Engineer: How does a binder suit a surface where greasy side chains lie among charged ones? Covering the first tends to help, but burying the second without partners is costly. The target is a ferritin-like domain-containing protein from Bacillales, and the design is a 77-residue minibinder.

Target: MLENSYIFSAINCYAKLAKMAPNVAERNQILEIRNDEIKHFHQFVQIYTNVTGQQPKPQITEECPNTYLQGLEFAIEDEQKTVDFYLEISDETSDAHLKELLRRIAADEQNHAVWFLYYFVKSK

Starting binder: QRRRRRDAFEERLDELDRILRELARRFDHHHHHHHHSSAVDLAYLLARIILRLAVLYGFEIDEDDVEDLFEAILRRQ

Structure prediction before any mutation:
Amino acid sequence: MLENSYIFSAINCYAKLAKMAPNVAERNQILEIRNDEIKHFHQFVQIYTNVTGQQPKPQITEECPNTYLQGLEFAIEDEQKTVDFYLEISDETSDAHLKELLRRIAADEQNHAVWFLYYFVKSK
Amino acid sequence: QRRRRRDAFEERLDELDRILRELARRFDHHHHHHHHSSAVDLAYLLARIILRLAVLYGFEIDEDDVEDLFEAILRRQ
């Protein structure tokens, strides 16, 4: 039986993407972006556990793209949709602290999308 | 395949919200409209936010999890 380990899809796929990067500078930036995603994941786990008293249950992630260009395309689209999602949730909450946190995370995701788009253009 | 995951993602969010709305309706129906309705409205909003984030991060959420979360928030009021 395969071990079920929780990995947010972007966290797993960006590790694979970094391995395909054509140079150290791109690899290091992609890994830095991945570290931001890991931070956001842990922040959410803290919130969920504090409210429920339980840890969230992991889910199987989808497979990652097999080429650098496809991986960059995946990352751009995923980051852009994630920005919209965080902003939508931020607009729905009246809690000033949560609203600000979600907006900061959305800004991080938007910045990630810009880096991935830059690398996509350079790779063409 | 990527599009199918995003479609399934949105469908799951809608299903969880439907479950949550029904829970909120049942508690509001059985409690006094003024005081408990405000607490129920807040519990619904916070639960909705937390559930949507849980799905975003790829956590498995079933109907019992929704009920437990909603009731946990409501009890903290």

Analyst: Every structure and binding outcome here is computed, with no measurement behind it. The binder's second helix lays Ile49, Leu53 and Tyr57 across a patch that includes target Phe41, Phe44 and Ile89, and the following loop runs beside target Lys57. This design is the baseline until a candidate improves on it.

Engineer: Binder Ala8, in the first helix, has no steady contact, while Leu56, in the second, rests on target Phe85 and Tyr86. Report the expected outcome of A8R with L56R.

Analyst: Binding is likely improved, and this becomes the baseline. The pose shifts, and Arg56 forms salt bridges with target Glu37, Asp78, Glu79 and Glu109. Binder Arg8 finds no steady partner, so matching that acidic cluster is the plausible reason, though neither substitution is tested alone.

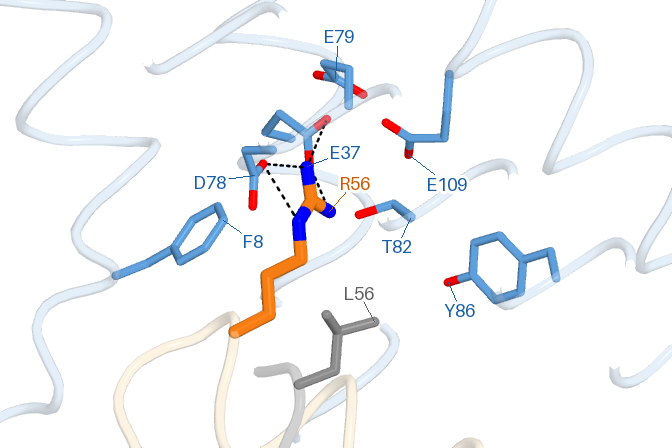
L56R among target Glu37, Asp78, Glu79 and Glu109, with the old side chain gray, the new one orange and target residues blue. These views use one predicted model apiece and draw its polar contacts as dashes; the discussion ignores those that don't recur across predictions.

Engineer: Binder Ile50, in the second helix, meets target Tyr48, and the binder's loop residue Phe59 lies against target Tyr6, Phe41, Phe44 and Pro56. Are I50D and F59Y worth making?

Analyst: Probably not; binding is predicted to fall sharply. No reliable pose emerges, so new contacts are unknown. Putting a carboxylate against a hydrophobic surface may be costly, but the added hydroxyl could also contribute.

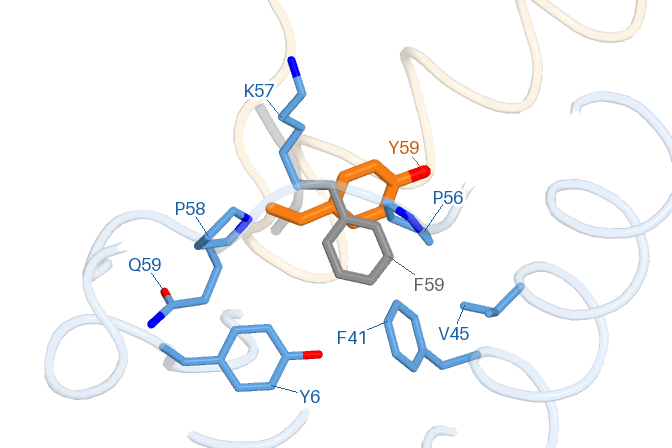
F59Y beside target Tyr6, Phe41 and Pro56.

Engineer: Do R12A and R48Q loosen the hold? Binder Arg12, in the first helix, has no steady partner. Arg48, in the second, covers target Phe85 and Ile89 and pairs with Glu88 and Glu92.

Analyst: Yes, the predicted hold is reduced. In a shifted pose, Ala12 reaches target Ile105, while Gln48 keeps only target Ile89. Lost packing and charge pairing may both matter, although the two substitutions cannot be separated.

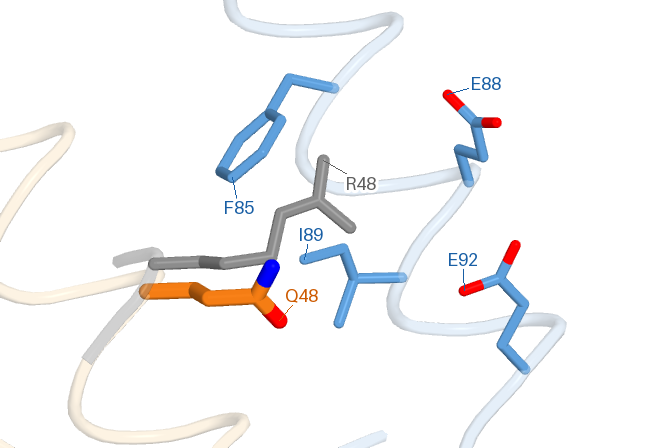
R48Q beside target Phe85, Glu88, Ile89 and Glu92.

Engineer: Binder Arg6, in the first helix, pairs with target Glu77 but sits against the like-charged Lys81. Binder Arg52, in the second, leans on target Phe85. What is expected from R6M with R52Y?

Analyst: Binding is likely much improved, and both join the baseline. Met6 retains the packing without the repulsion. Tyr52 contacts target Phe85 and hydrogen-bonds to the side chain and backbone of target Thr82, while binder Glu10 now pairs with target Lys81. Charge relief and the new hydrogen bonds could each contribute.

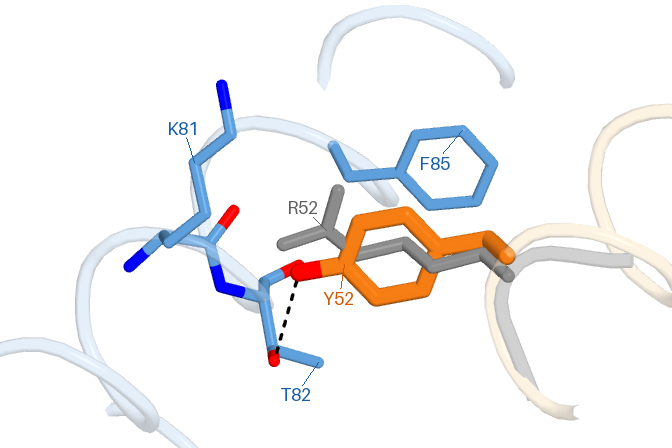
R52Y beside target Lys81, Thr82 and Phe85.

Engineer: Binder Glu60, in the loop, touches target Lys57 and Gln59. Binder Leu69, in the third helix, grazes target Val51 and Thr52. Is E60R with L69I worthwhile?

Analyst: Not for binding; little change is expected. Arg60 makes a backbone hydrogen bond with target Lys57 but brings like charges together, perhaps offsetting it. Binder Ile69 remains at the fringe.

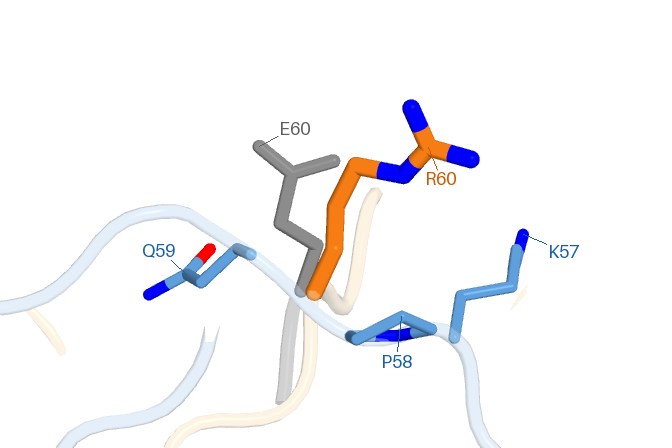
E60R beside target Lys57, Pro58 and Gln59.

Engineer: Do R5Y and G58S weaken the grip? Binder Arg5, in the first helix, pairs with target Glu62, and the loop's Gly58 just brushes target Phe8 and Gln59.

Analyst: No, the modelled grip is about the same. Tyr5 trades the salt bridge for contact with target Tyr6, and Ser58 bonds to target Gln59, backbone to backbone. Those exchanges may roughly balance.

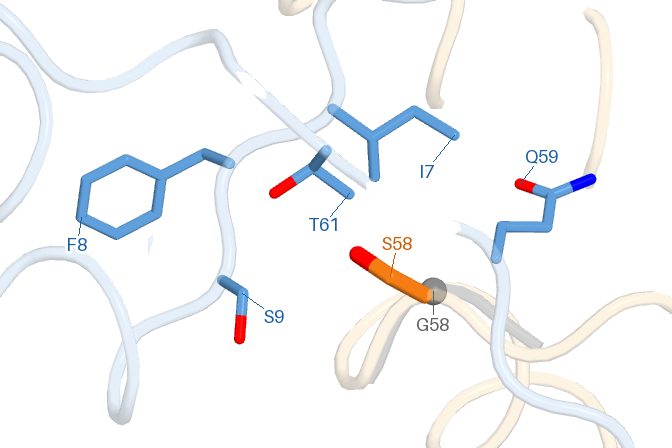
G58S near target Phe8 and Gln59.

Engineer: Binder Arg56 engages the acidic cluster and target Thr82. Binder Arg76, in the third helix, touches target Val51 and bonds to the Asn50 backbone. Give the outlook for R56K with R76F.

Analyst: Binding is predicted to be impaired. Lys56 keeps only target Asp78 and Thr82, and Phe76 has no steady contact. Lysine's single amine probably cannot span the acids as arginine's broad guanidinium does, though the third helix loses contacts too.

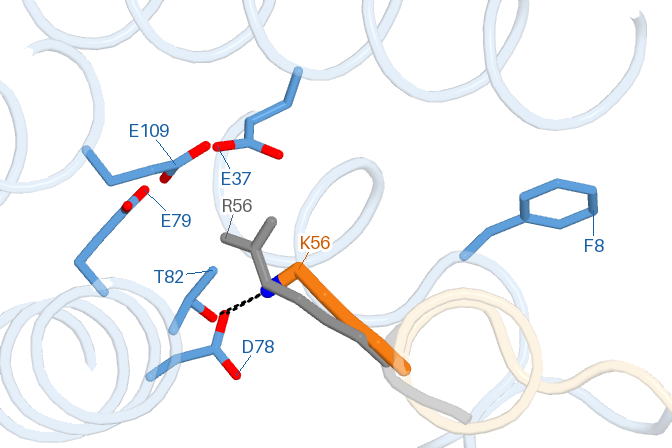
R56K among target Glu37, Asp78, Glu79, Thr82 and Glu109.

Engineer: Would R48H with I73V pay off? Binder Arg48 pairs with target Glu88 and Glu92 and covers Ile89, while binder Ile73, in the third helix, hardly reaches target Val51.

Analyst: Probably not; a drop in binding is predicted. His48 lies against target Phe85 and Ile89 without either salt bridge, and binder Val73 stays marginal. The short, polar ring may offer too little packing to compensate.

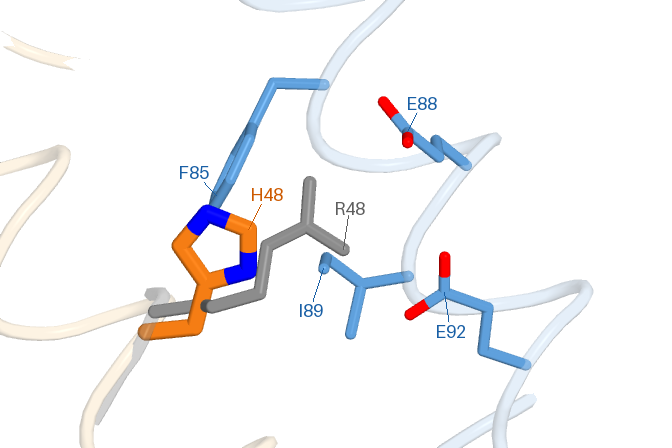
R48H beside target Phe85, Glu88, Ile89 and Glu92.

Engineer: Binder Leu45, in the second helix, touches target Ile89, Glu92 and Thr93, next to those same Arg48 contacts. Does L45E with R48M reduce the hold?

Analyst: No, the predicted hold is essentially unaffected. Glu45 hydrogen-bonds to target Thr93, Met48 meets target Phe85, and binder Ile49 gains target Leu98. The arginine's salt bridges therefore seem replaceable when other contacts make up for them. The baseline stays.

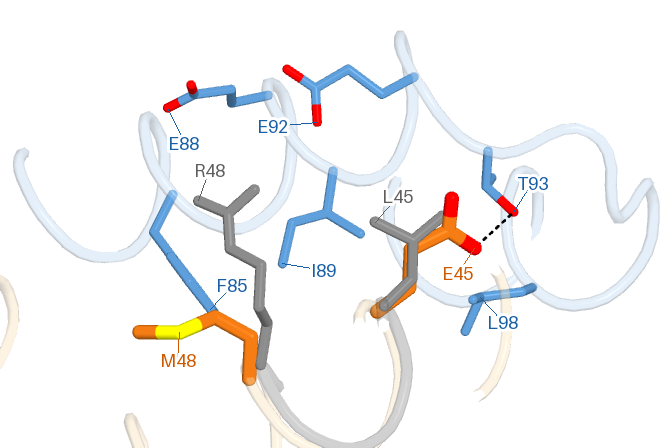
L45E and R48M near target Phe85, Ile89, Glu92 and Thr93.

Engineer: Binder Arg5 still pairs with target Glu62, and binder Val55, in the second helix, has no steady contact. Report the expectation for R5I with V55L.

Analyst: Binding is likely improved, giving a new baseline. Ile5 nestles among target Phe8, Glu63, Cys64, Pro65 and Phe74, and binder Met6 adds target Phe74 and Asp78. Leu55 only skims target Ile7 and Phe8. Filling that largely nonpolar pocket is a reasonable explanation, though the credit belongs to the pair.

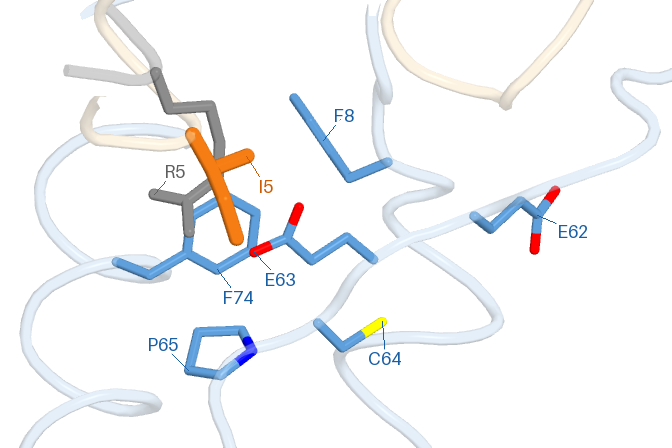
R5I among target Phe8, Glu62, Cys64, Pro65 and Phe74.

Engineer: Binder Glu60 now has a backbone hydrogen bond with target Lys57, and binder Ile73 grazes target Val51. Is there value in E60R with I73L?

Analyst: Not for binding; no real change is expected. Leu73 sits more fully on target Val51, but Arg60 loses the backbone bond and places its charge near target Lys57. Small gains and losses may cancel.

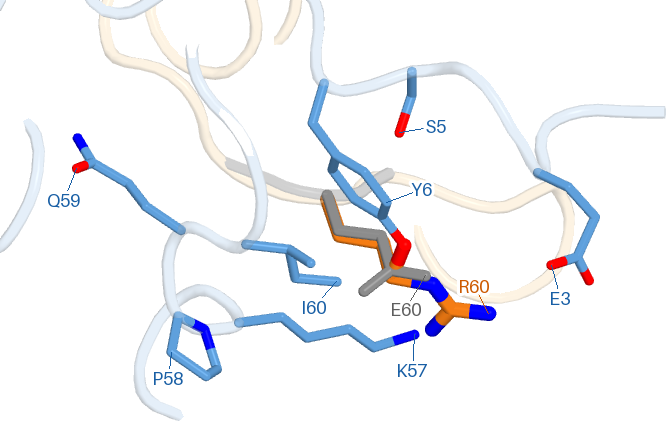
E60R near target Tyr6, Lys57 and Gln59.

Engineer: Do E11K and I49M loosen the hold? Binder Glu11, in the first helix, lacks a steady partner, while Ile49 fits against target Phe85, Ile89 and Leu102.

Analyst: Yes, the computed hold is greatly reduced. Met49 retains only target Phe85, and binder Lys11 makes no steady contact. Branched isoleucine probably fills this patch better than flexible methionine, though an effect of the charge reversal cannot be excluded.

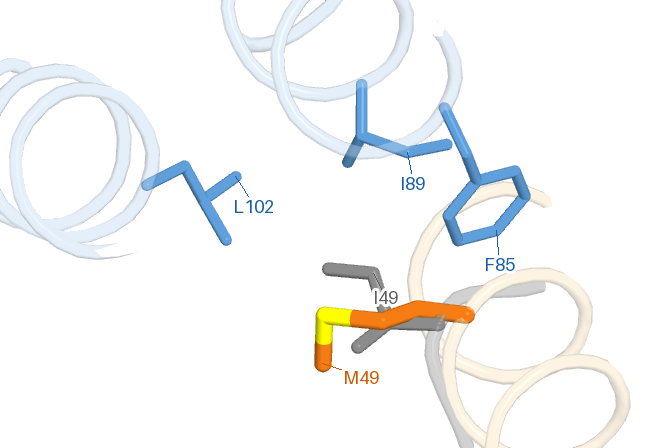
I49M beside target Phe85, Ile89 and Leu102.

Engineer: Binder Phe59 now covers target Phe41, Phe44, Val45 and Pro56 through Pro58, and binder Glu60 bonds to the target Lys57 backbone. How should F59V with E60R compare?

Analyst: Predicted binding is comparable to the baseline. Val59 keeps target Phe44 and Pro56, and binder Arg60 preserves the backbone bond. A smaller hydrophobic side chain apparently supplies enough of the packing.

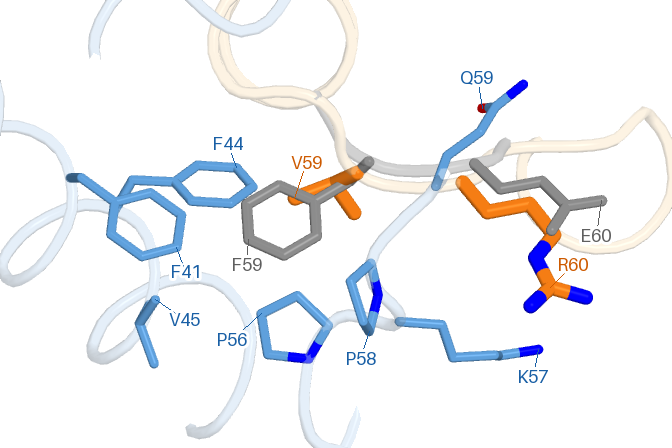
F59V and E60R near target Phe41, Phe44, Pro56 and Lys57.

Engineer: Is F59V worth pairing with L23E? Binder Phe59 starts with those same contacts, and Leu23, in the first helix, has no steady ones.

Analyst: Not for binding, which is expected to stay level. Val59 again rests on target Phe44 and Pro56, and binder Glu23 finds no partner. This supports the idea that the aromatic ring is dispensable here.

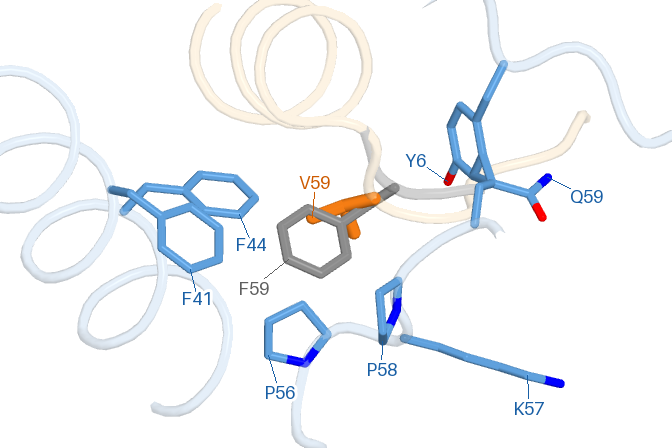
F59V beside target Phe41, Phe44 and Pro56.

Engineer: Binder Tyr57 sits among target Ala10, Ile11, His40, Phe41 and Phe44, hydrogen-bonding to Glu37 and, through its backbone, Ser9. Binder Glu60 has its backbone bond to target Lys57. Do Y57M and E60Q weaken the grip?

Analyst: Yes, the predicted grip is far weaker. Met57 keeps only target Ile11 and Phe41, and Gln60 merely brushes target Glu3 and Lys57. Losing tyrosine's ring and hydroxyl is the likelier cause, though the loop's lost bond may add to it.

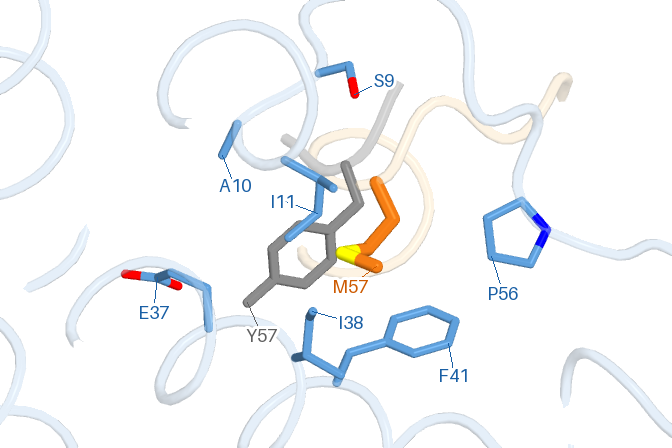
Y57M among target Ala10, Ile11, Glu37 and Phe41.

Engineer: Report the expectation for E60R with L69I on this baseline, where binder Glu60 bonds to target Lys57 and binder Leu69 rests on target Thr52.

Analyst: Binding is expected to be comparable. Arg60 keeps the backbone bond and lies along target Tyr6, Lys57 and Gln59, while Ile69 moves to target Tyr48. Nearby like charges, and the loss of binder Asp62's salt bridge to target Lys57, may offset the added packing.

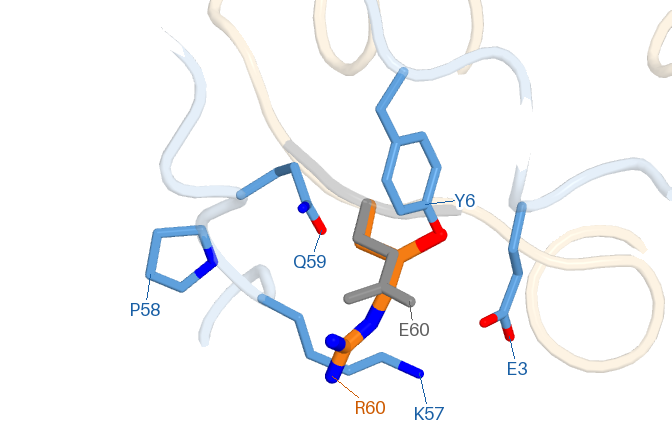
E60R alongside target Tyr6, Lys57 and Gln59.

Engineer: Binder Arg12 now touches target Ile7, and binder Arg56 engages target Phe8, Ala10 and Thr82 as well as the acids. Are R12H and R56K worth it?

Analyst: Probably not; a large fall in binding is predicted. Binder His12 has no steady contact, Lys56 keeps only target Asp78, and binder Ile5 loses part of its pocket. Both lysine candidates carry another substitution, but together they suggest that positive charge alone is insufficient.

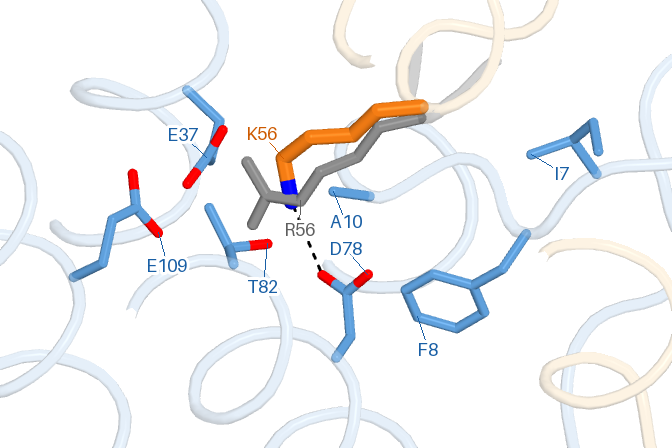
R56K near target Ala10, Glu37, Asp78 and Glu109.

Engineer: Binder Ala54, in the second helix, touches target Phe44, and binder Arg56 has the network just described. Does A54G with R56F reduce the hold?

Analyst: Yes, the modelled hold drops steeply. Phe56 contacts only target Ala10, and Gly54 scarcely reaches target Phe44. A neutral ring cannot pair with the acids, which probably matters, and glycine may also destabilize the helix.

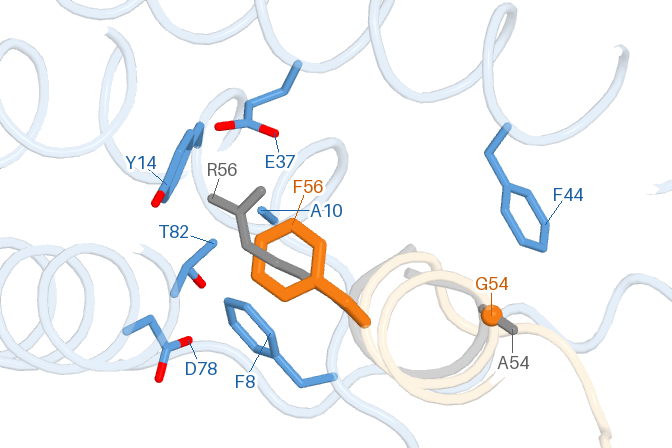
R56F and A54G near target Ala10, Glu37, Phe44 and Asp78.

Engineer: Binder Leu69 rests on target Thr52, while binder Glu71, also in the third helix, has no steady contact. Give the outlook for L69I with E71D.

Analyst: Predicted binding is comparable. Ile69 switches to target Tyr48, and binder Asp71 remains unengaged. This edge seems tolerant of conservative substitutions.

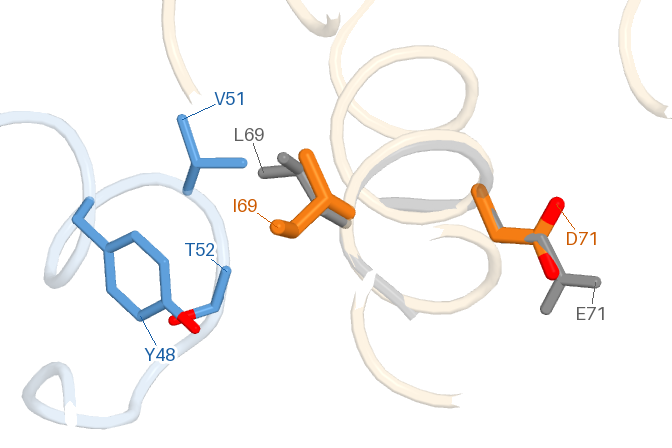
L69I and E71D with target Tyr48, Val51 and Thr52.

Engineer: Which design comes out best overall?

Analyst: The baseline carrying R5I, R6M, A8R, R52Y, V55L and L56R. It is predicted to bind far better than the start, and its interface is modelled with confidence.

Final binder: QRRRIMDRFEERLDELDRILRELARRFDHHHHHHHHSSAVDLAYLLARIILYLALRYGFEIDEDDVEDLFEAILRRQ

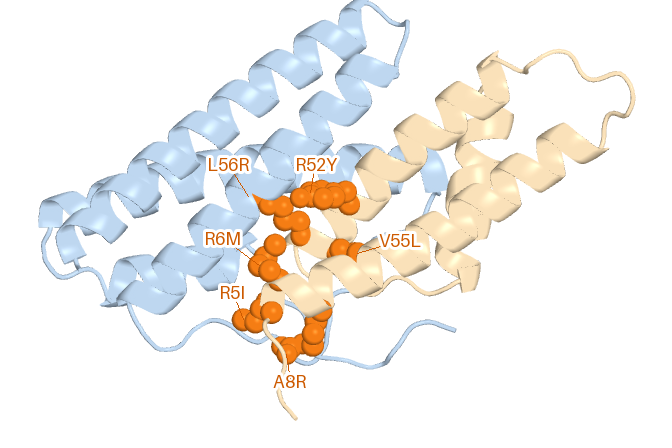
The whole final complex, with the target pale blue, the binder pale orange and side chains that differ from the start as orange spheres.

Engineer: What does this target want from a binder?

Analyst: Substitutions come in pairs here, so individual preferences are inferences. On the binder's second helix, the predictions favor Arg56 spanning the target's acidic cluster, Tyr57 combining aromatic packing with a hydrogen bond to target Glu37, and Tyr52 reaching target Thr82 and Phe85. They also favor branched hydrophobic side chains at binder positions 49 and 50. On the first helix, they favor nonpolar Ile5 and Met6 against target Phe8 and Phe74.

Binder Arg48 suits target Glu88 and Glu92, although methionine there is tolerated alongside L45E. Binder position 59 accepts valine, and positions 60, 69 and 73 show some latitude without a gain. The predictions argue against lysine or phenylalanine at binder position 56, methionine at 49 or 57, glutamine or histidine at 48, and a carboxylate at 50, where the target presents a hydrophobic face.